# Editing a nanobody against a Bacteroidota IPExxxVDY family protein

Target, an IPExxxVDY family protein from Bacteroidota: MKKKNQKLYYQPEPDFHLIGIASHENDYRLSWALNKKLLVNFIRSENLEIKDLKKNSVSFFSVFSTDDEQEDIRLILISNRCDNGFLIEELKNIDYFLRIPGFFDDRVLKELQKKIKELNSVIAVMLIEPQKLASWQKLVF

Starting nanobody (VHH): QVQLVESGGGLVQPGRSLRLSCAASGYTFNPNNMAWYRQAPGKQRELVASIFGRTITVYADSVKGRFTISRDNGKNTVYLQMNSLKPEDTAVYYCNVNHGSYWGQGTQVTVSS

Here is the predicted structure of the unmutated complex.
Amino acid sequence: MKKKNQKLYYQPEPDFHLIGIASHENDYRLSWALNKKLLVNFIRSENLEIKDLKKNSVSFFSVFSTDDEQEDIRLILISNRCDNGFLIEELKNIDYFLRIPGFFDDRVLKELQKKIKELNSVIAVMLIEPQKLASWQKLVF
Amino acid sequence: QVQLVESGGGLVQPGRSLRLSCAASGYTFNPNNMAWYRQAPGKQRELVASIFGRTITVYADSVKGRFTISRDNGKNTVYLQMNSLKPEDTAVYYCNVNHGSYWGQGTQVTVSS
């Protein structure tokens, strides 16, 4: 299993859309369900590693991404939970984030939200404005 | 540098069909979203149809049931099949992709008897 390091933050505008998913499912089962529902190919990627210098601790968050083969959309599924905390602490009711690059009509996001909500294992799906999150840069890696 | 080339527009009678194509080149990766917009004289550009990935589609209410968007993932090409054309469909149709707000030059569709 590979992991990813946090890069130095810049203050650009976010160039992605963000969906929050509340689900009791583990990351592998959720990724499998999303693959079938959206006809995509999430595979395990390197974990996101967050170092907390104040606590001298390291947190790992699972990451799945769609394969970058010729025709597939590039989606990134990121766990918001780890053993010792949350990636985005102001959104503790969100278990997973789906990061979606690009600019497109809001109706596409609503259709995507609807399809994800149809999964039995999904409790709730939130469309999140990343620019309103204090720490949205943690989701850029 | 992304280049988008639309084709397939023209003058047709009401009730007839046209198929628009848009070929995208110069990408470093496949776009998540490809879409068709249109702009009639004196009106704002509006979304006609959008396809995300292979299967997630969105249509304007005015074209639902008449138009179908599709894409050929191997060719980076998006299509718009336009059936049962009406005079109000007259517009310049533009191809758009989600990465960096790229637009094509547009193709004219005129529906007139």

The target offered a hydrophobic patch, including Leu39, Ile73, Leu75, Ile100 and Phe104, flanked by an acidic loop (Asp68 to Asp72) and a helix (Arg107 to Lys115). The binder's CDR2 placed Phe52 on the patch and Ile56 and Val58 along the helix, while CDR1 approached the acidic loop. Numbering is sequential along each chain and follows no antibody scheme.

All structures and changes in binding were computed, and none was measured. Each variant was made from, and compared with, the best design so far, called the parent.

## 1. N33M+S101Y

N33M+S101Y came out behind in the prediction. Binder Asn33 had rested against target Phe104, while binder Ser101 had no steady partner. The variant could not be placed reliably on the target. Crowding by the longer methionine is plausible, but the two edits were not separated.

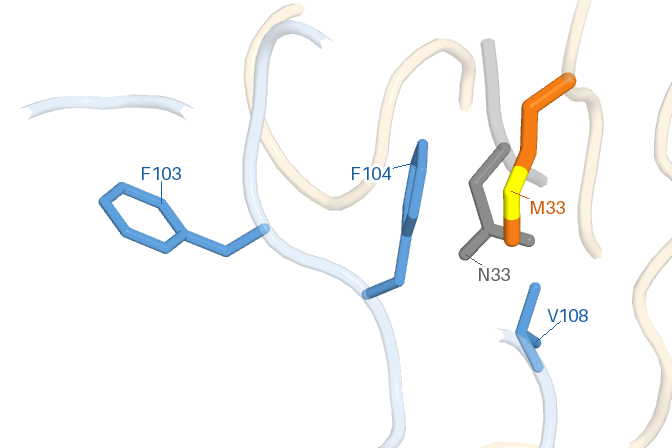
N33M near target Phe103, Phe104 and Val108, with the old side chain gray, the new one orange and target residues blue. Dashes in these pictures mark polar contacts in a single prediction; the text counts only contacts that most of the models share.

## 2. N30V+F52Y+V58M+S101G

The calculation disfavored N30V+F52Y+V58M+S101G, and gave no dependable binding orientation. Binder Phe52 had lain among target Ile73, Leu75, Ile100, Phe104 and Val108, where a tyrosine hydroxyl might be costly to bury. However, binder Asn30 and Val58 had also touched the target, so the cause remained open.

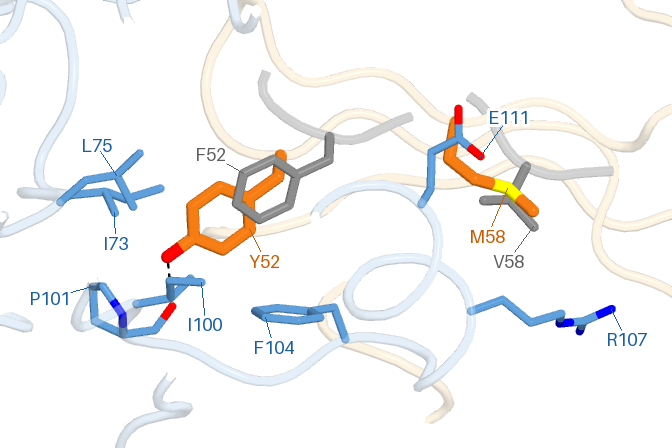
F52Y+V58M with target Ile73, Leu75, Ile100, Phe104 and Arg107.

## 3. N32I+N98F

N32I+N98F came out about level in the prediction and was not kept. Binder Asn32 had packed against target Ile73 and hydrogen-bonded to the target backbone at Pro101; isoleucine only grazed Ile73. The binder shifted, and its Phe98 stayed as peripheral as the asparagine had been. The added hydrophobic surface apparently found little to cover.

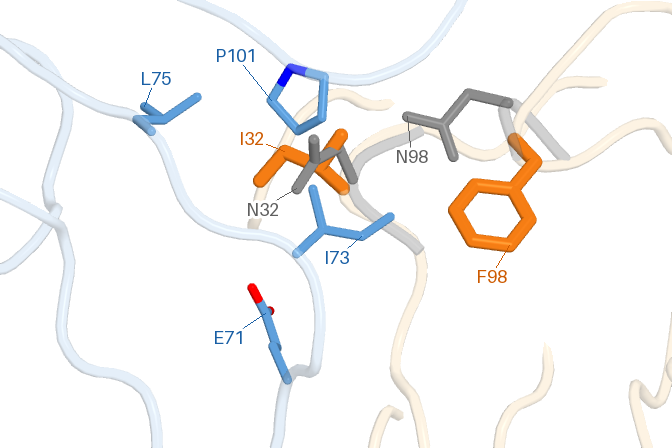
N32I+N98F, with the old binder laid onto the new pose, beside target Glu71, Ile73, Leu75 and Pro101.

## 4. N30G

N30G was expected to reduce affinity. Binder Asn30 had leaned on target Glu71, which glycine scarcely reached. Binder Phe52 also lost target Leu75, although binder His99 gained target Phe104 and Asp105. Removing the side chain may have both cost a contact and loosened CDR1.

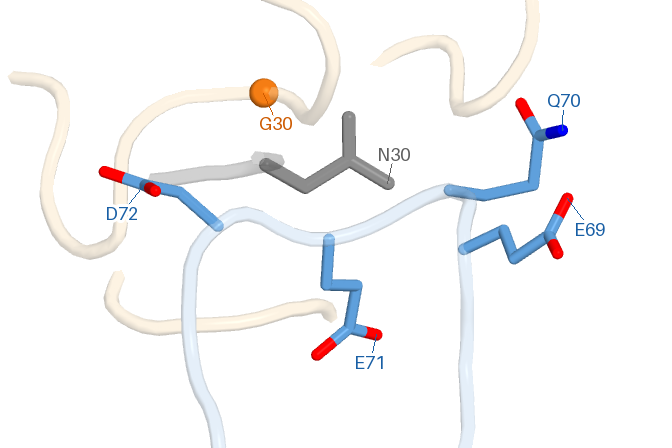
N30G beside the target loop from Glu69 to Asp72.

## 5. T55V

T55V was favored by the calculation and became the parent. In CDR2, Thr55 had touched target Leu39, and valine reached both Leu38 and Leu39. Swapping a hydroxyl for a methyl preserves the branched shape and probably suited these leucines better. Binder Arg54 also gained contact with target Leu39, and binder Asn32 with target Arg74.

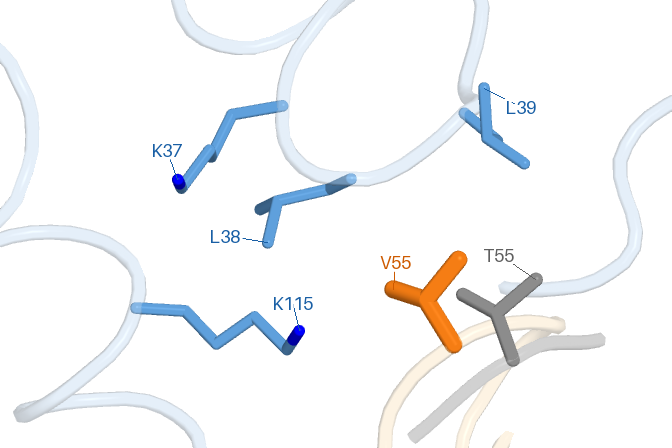
T55V with target Lys37, Leu38, Leu39 and Lys115.

## 6. G53R+V55G

G53R+V55G fell far behind in the prediction, with no trustworthy model of the complex. Glycine removed the binder side chain that had covered target Leu38 and Leu39, while arginine put a long, charged group where binder Gly53 had skimmed target Ile73. Either could have unsettled CDR2 on this nonpolar surface.

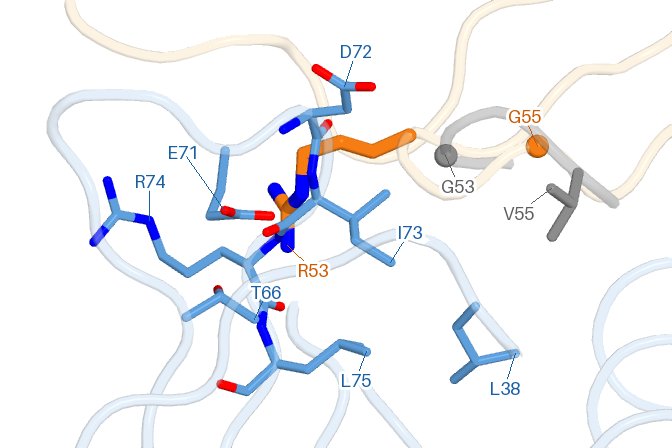
G53R+V55G, laid onto the parent's pose, with target Leu38, Glu71, Ile73 and Leu75.

## 7. S50Y

S50Y was strongly disfavored by the calculation. In CDR2, Ser50 had only brushed target Val108, whereas tyrosine pressed against target Phe104, Asp105 and Val108. But the binder shifted: its Asn32 lost both packing and a hydrogen bond at target Arg74, and its Asn33 left target Phe104. The ring seems to have made its own contacts by displacing others.

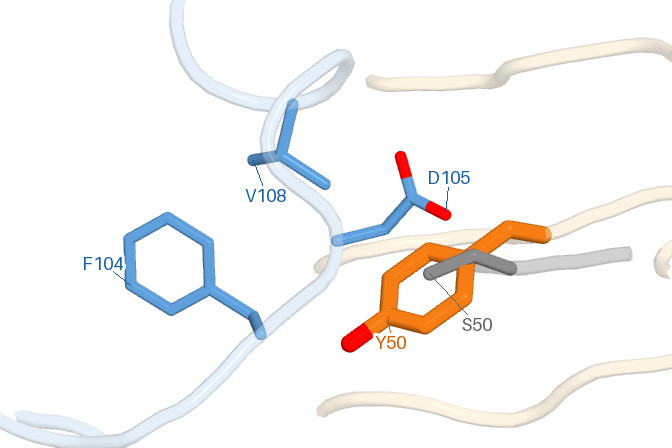
S50Y with target Phe104, Asp105 and Val108.

## 8. N32R

N32R was expected to enhance affinity and was carried forward. In the parent, binder Asn32 lay against target Ile73 and Arg74, bonding to the latter's backbone. Arginine instead packed against target Glu71 and Ile73, hydrogen-bonded to Thr66 and the Ile73 backbone, and used its own backbone to bond to Asp72. Binder Tyr27 also picked up target Asp72, and binder Phe29 reached target Gln70. A long, positive hydrogen-bond donor plausibly suited this acidic loop.

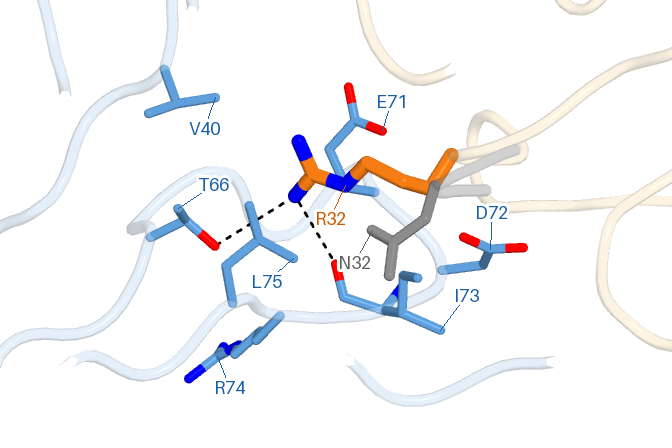
N32R with target Thr66, Glu71, Asp72, Ile73 and Arg74.

## 9. F29Y

The prediction put F29Y behind the parent. Both rings, in CDR1, lay along target Glu69 to Asp72, and the hydroxyl added no hydrogen bond. Meanwhile binder Tyr27 lost target Asp72 and binder Asn33 lost target Phe104, suggesting that the cost arose elsewhere in the loop.

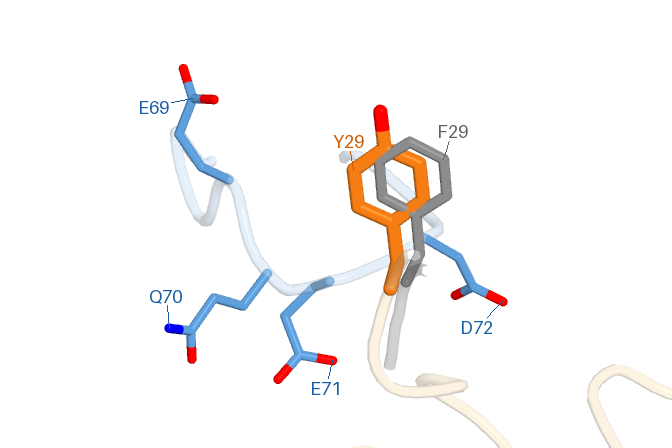
F29Y alongside target Glu69, Gln70, Glu71 and Asp72.

## 10. S50F+V58W+N98Y+H99N

S50F+V58W+N98Y+H99N was expected to reduce affinity sharply, and its placement was uncertain. Large rings replaced two small CDR2 residues facing target Val108. In CDR3, Asn98 had hydrogen-bonded to target Asp72 and the Phe103 backbone, and binder His99 had touched Asp72. Crowding is a reasonable guess, though no single edit could be blamed.

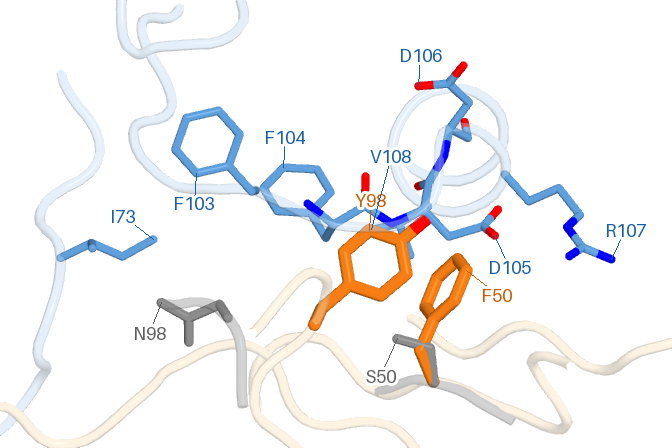
S50F+N98Y, with the variant laid onto the parent's pose, near target Phe103, Phe104, Asp105 and Val108.

## 11. V55I

V55I was disfavored by the calculation. Binder Ile55 met target Leu38 and Leu39 just as valine had, so the contacts did not explain the result. The position may simply fit a nonpolar side chain of valine's size.

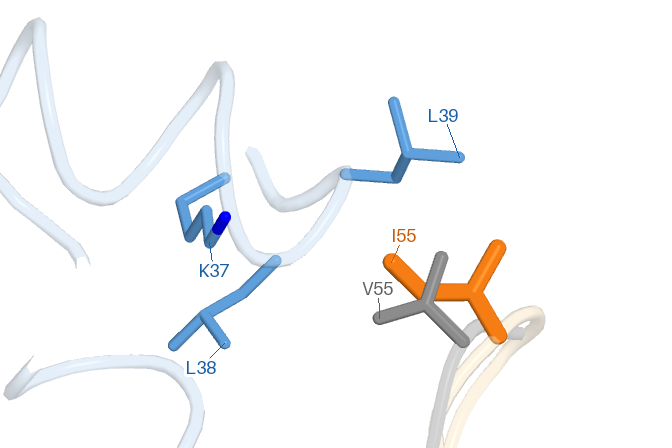
V55I with target Lys37, Leu38 and Leu39.

## 12. S50P

S50P came out far behind in the prediction, without a convincing docked arrangement. Binder Ser50 had hardly touched target Val108, so little direct contact was at stake. Proline restricts the backbone and removes its amide hydrogen, which may have distorted the base of CDR2.

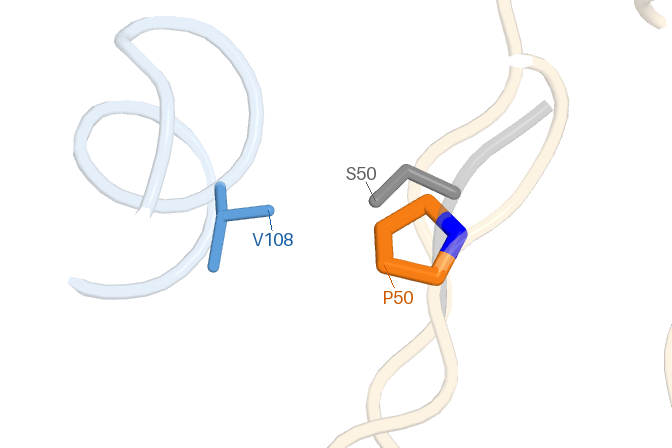
S50P near target Val108.

## 13. Y27M+P31Y

Y27M+P31Y came out ahead in the prediction and became the parent. Binder Pro31 had only skirted the acidic loop. Tyrosine reached target Val40, Thr66, Asp68, Glu71, Ile73 and Leu75, with a hydrogen bond to Asp68. A ring with a polar tip seems well matched to this boundary between hydrophobic and acidic surfaces.

Contacts changed across CDR1. Binder Met27 largely gave up Tyr27's hold on target Asp72, and binder Phe29 and Arg32 lost some contacts, but binder Thr28 gained hydrogen bonds to target Glu71 and Asp72. Neither edit was tested alone, so the gain belongs to the pair.

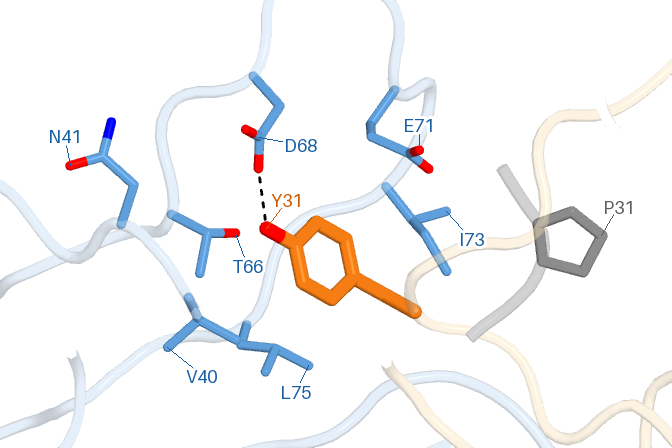
P31Y, with the old binder laid onto the new pose, among target Val40, Thr66, Asp68, Glu71, Ile73 and Leu75.

## 14. V58Y

The calculation strongly disfavored V58Y. Binder Val58 had sat against Arg107 and Val108 of the target helix, and the variant had no reliable position there. The ring was probably too bulky, consistent with the setbacks of the combined variants carrying methionine or tryptophan here.

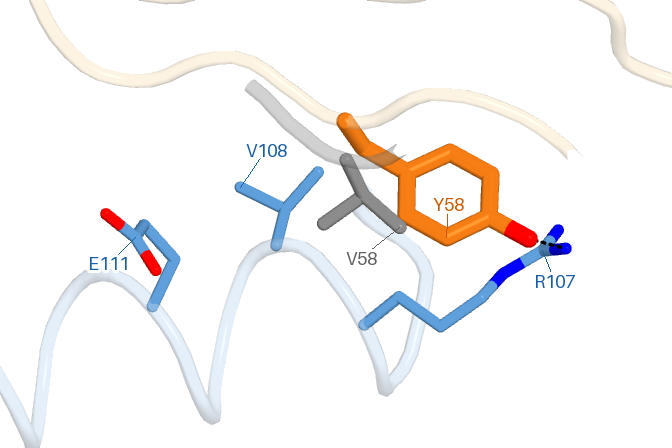
V58Y with target Arg107, Val108 and Glu111.

## 15. T28S+N30K+G53L+N98D

T28S+N30K+G53L+N98D was favored by the calculation and was kept. Binder Lys30 retained the contact with target Glu71 and added a salt bridge to Asp68. Binder Leu53 covered target Val40 and Leu75, where glycine had made no steady contact. Binder Ser28 kept the hydrogen bond to target Glu71 but lost Asp72, and binder Asp98, like the asparagine, only grazed target Phe103. Charge pairing and hydrophobic burial could both have helped, but their shares were not resolved.

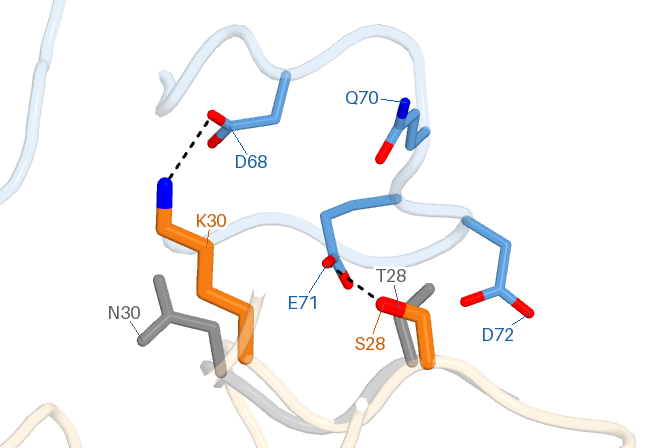
T28S+N30K with target Asp68, Gln70, Glu71 and Asp72.

## The resulting design

Variant 15 was the best overall, far ahead of the start in the prediction and with a confidently modelled interface. It carried Y27M+T28S+N30K+P31Y+N32R+G53L+T55V+N98D.

Final sequence: QVQLVESGGGLVQPGRSLRLSCAASGMSFKYRNMAWYRQAPGKQRELVASIFLRVITVYADSVKGRFTISRDNGKNTVYLQMNSLKPEDTAVYYCNVDHGSYWGQGTQVTVSS

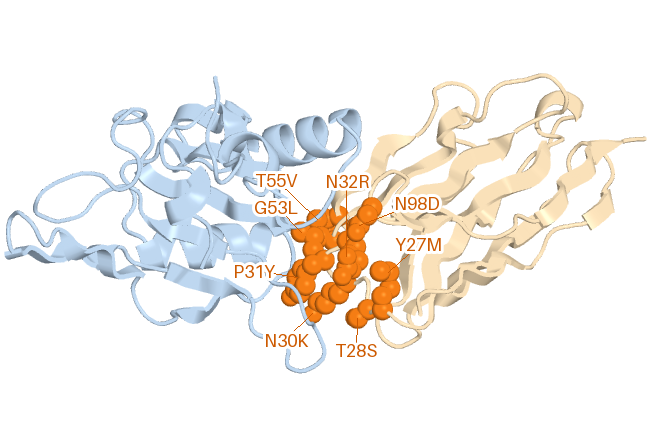
The final complex, with the target pale blue, the binder pale orange and side chains that differ from the start as orange spheres.

## What this target wants

At the target's acidic loop, the predictions favor positive charges and hydrogen-bond donors in CDR1. In the final model, binder Arg32 paired with target Asp72, binder Lys30 and Tyr31 engaged target Asp68, and binder Ser28 bonded to target Glu71. Of these edits, only N32R was tested alone.

On the hydrophobic patch and helix, they favor closely fitted nonpolar side chains in CDR2: Phe52 and Leu53 on the patch, Val55 against target Leu38 and Leu39, and Ile56 and Val58 along the helix. Binder Asn33 and His99 completed the contacts around target Phe104.

In the binder, the predictions argue against a ring or proline at position 50, bulk at 58, glycine at 30, tyrosine at 29 and even the small step to isoleucine at 55. An added contact should always be weighed against what it displaces.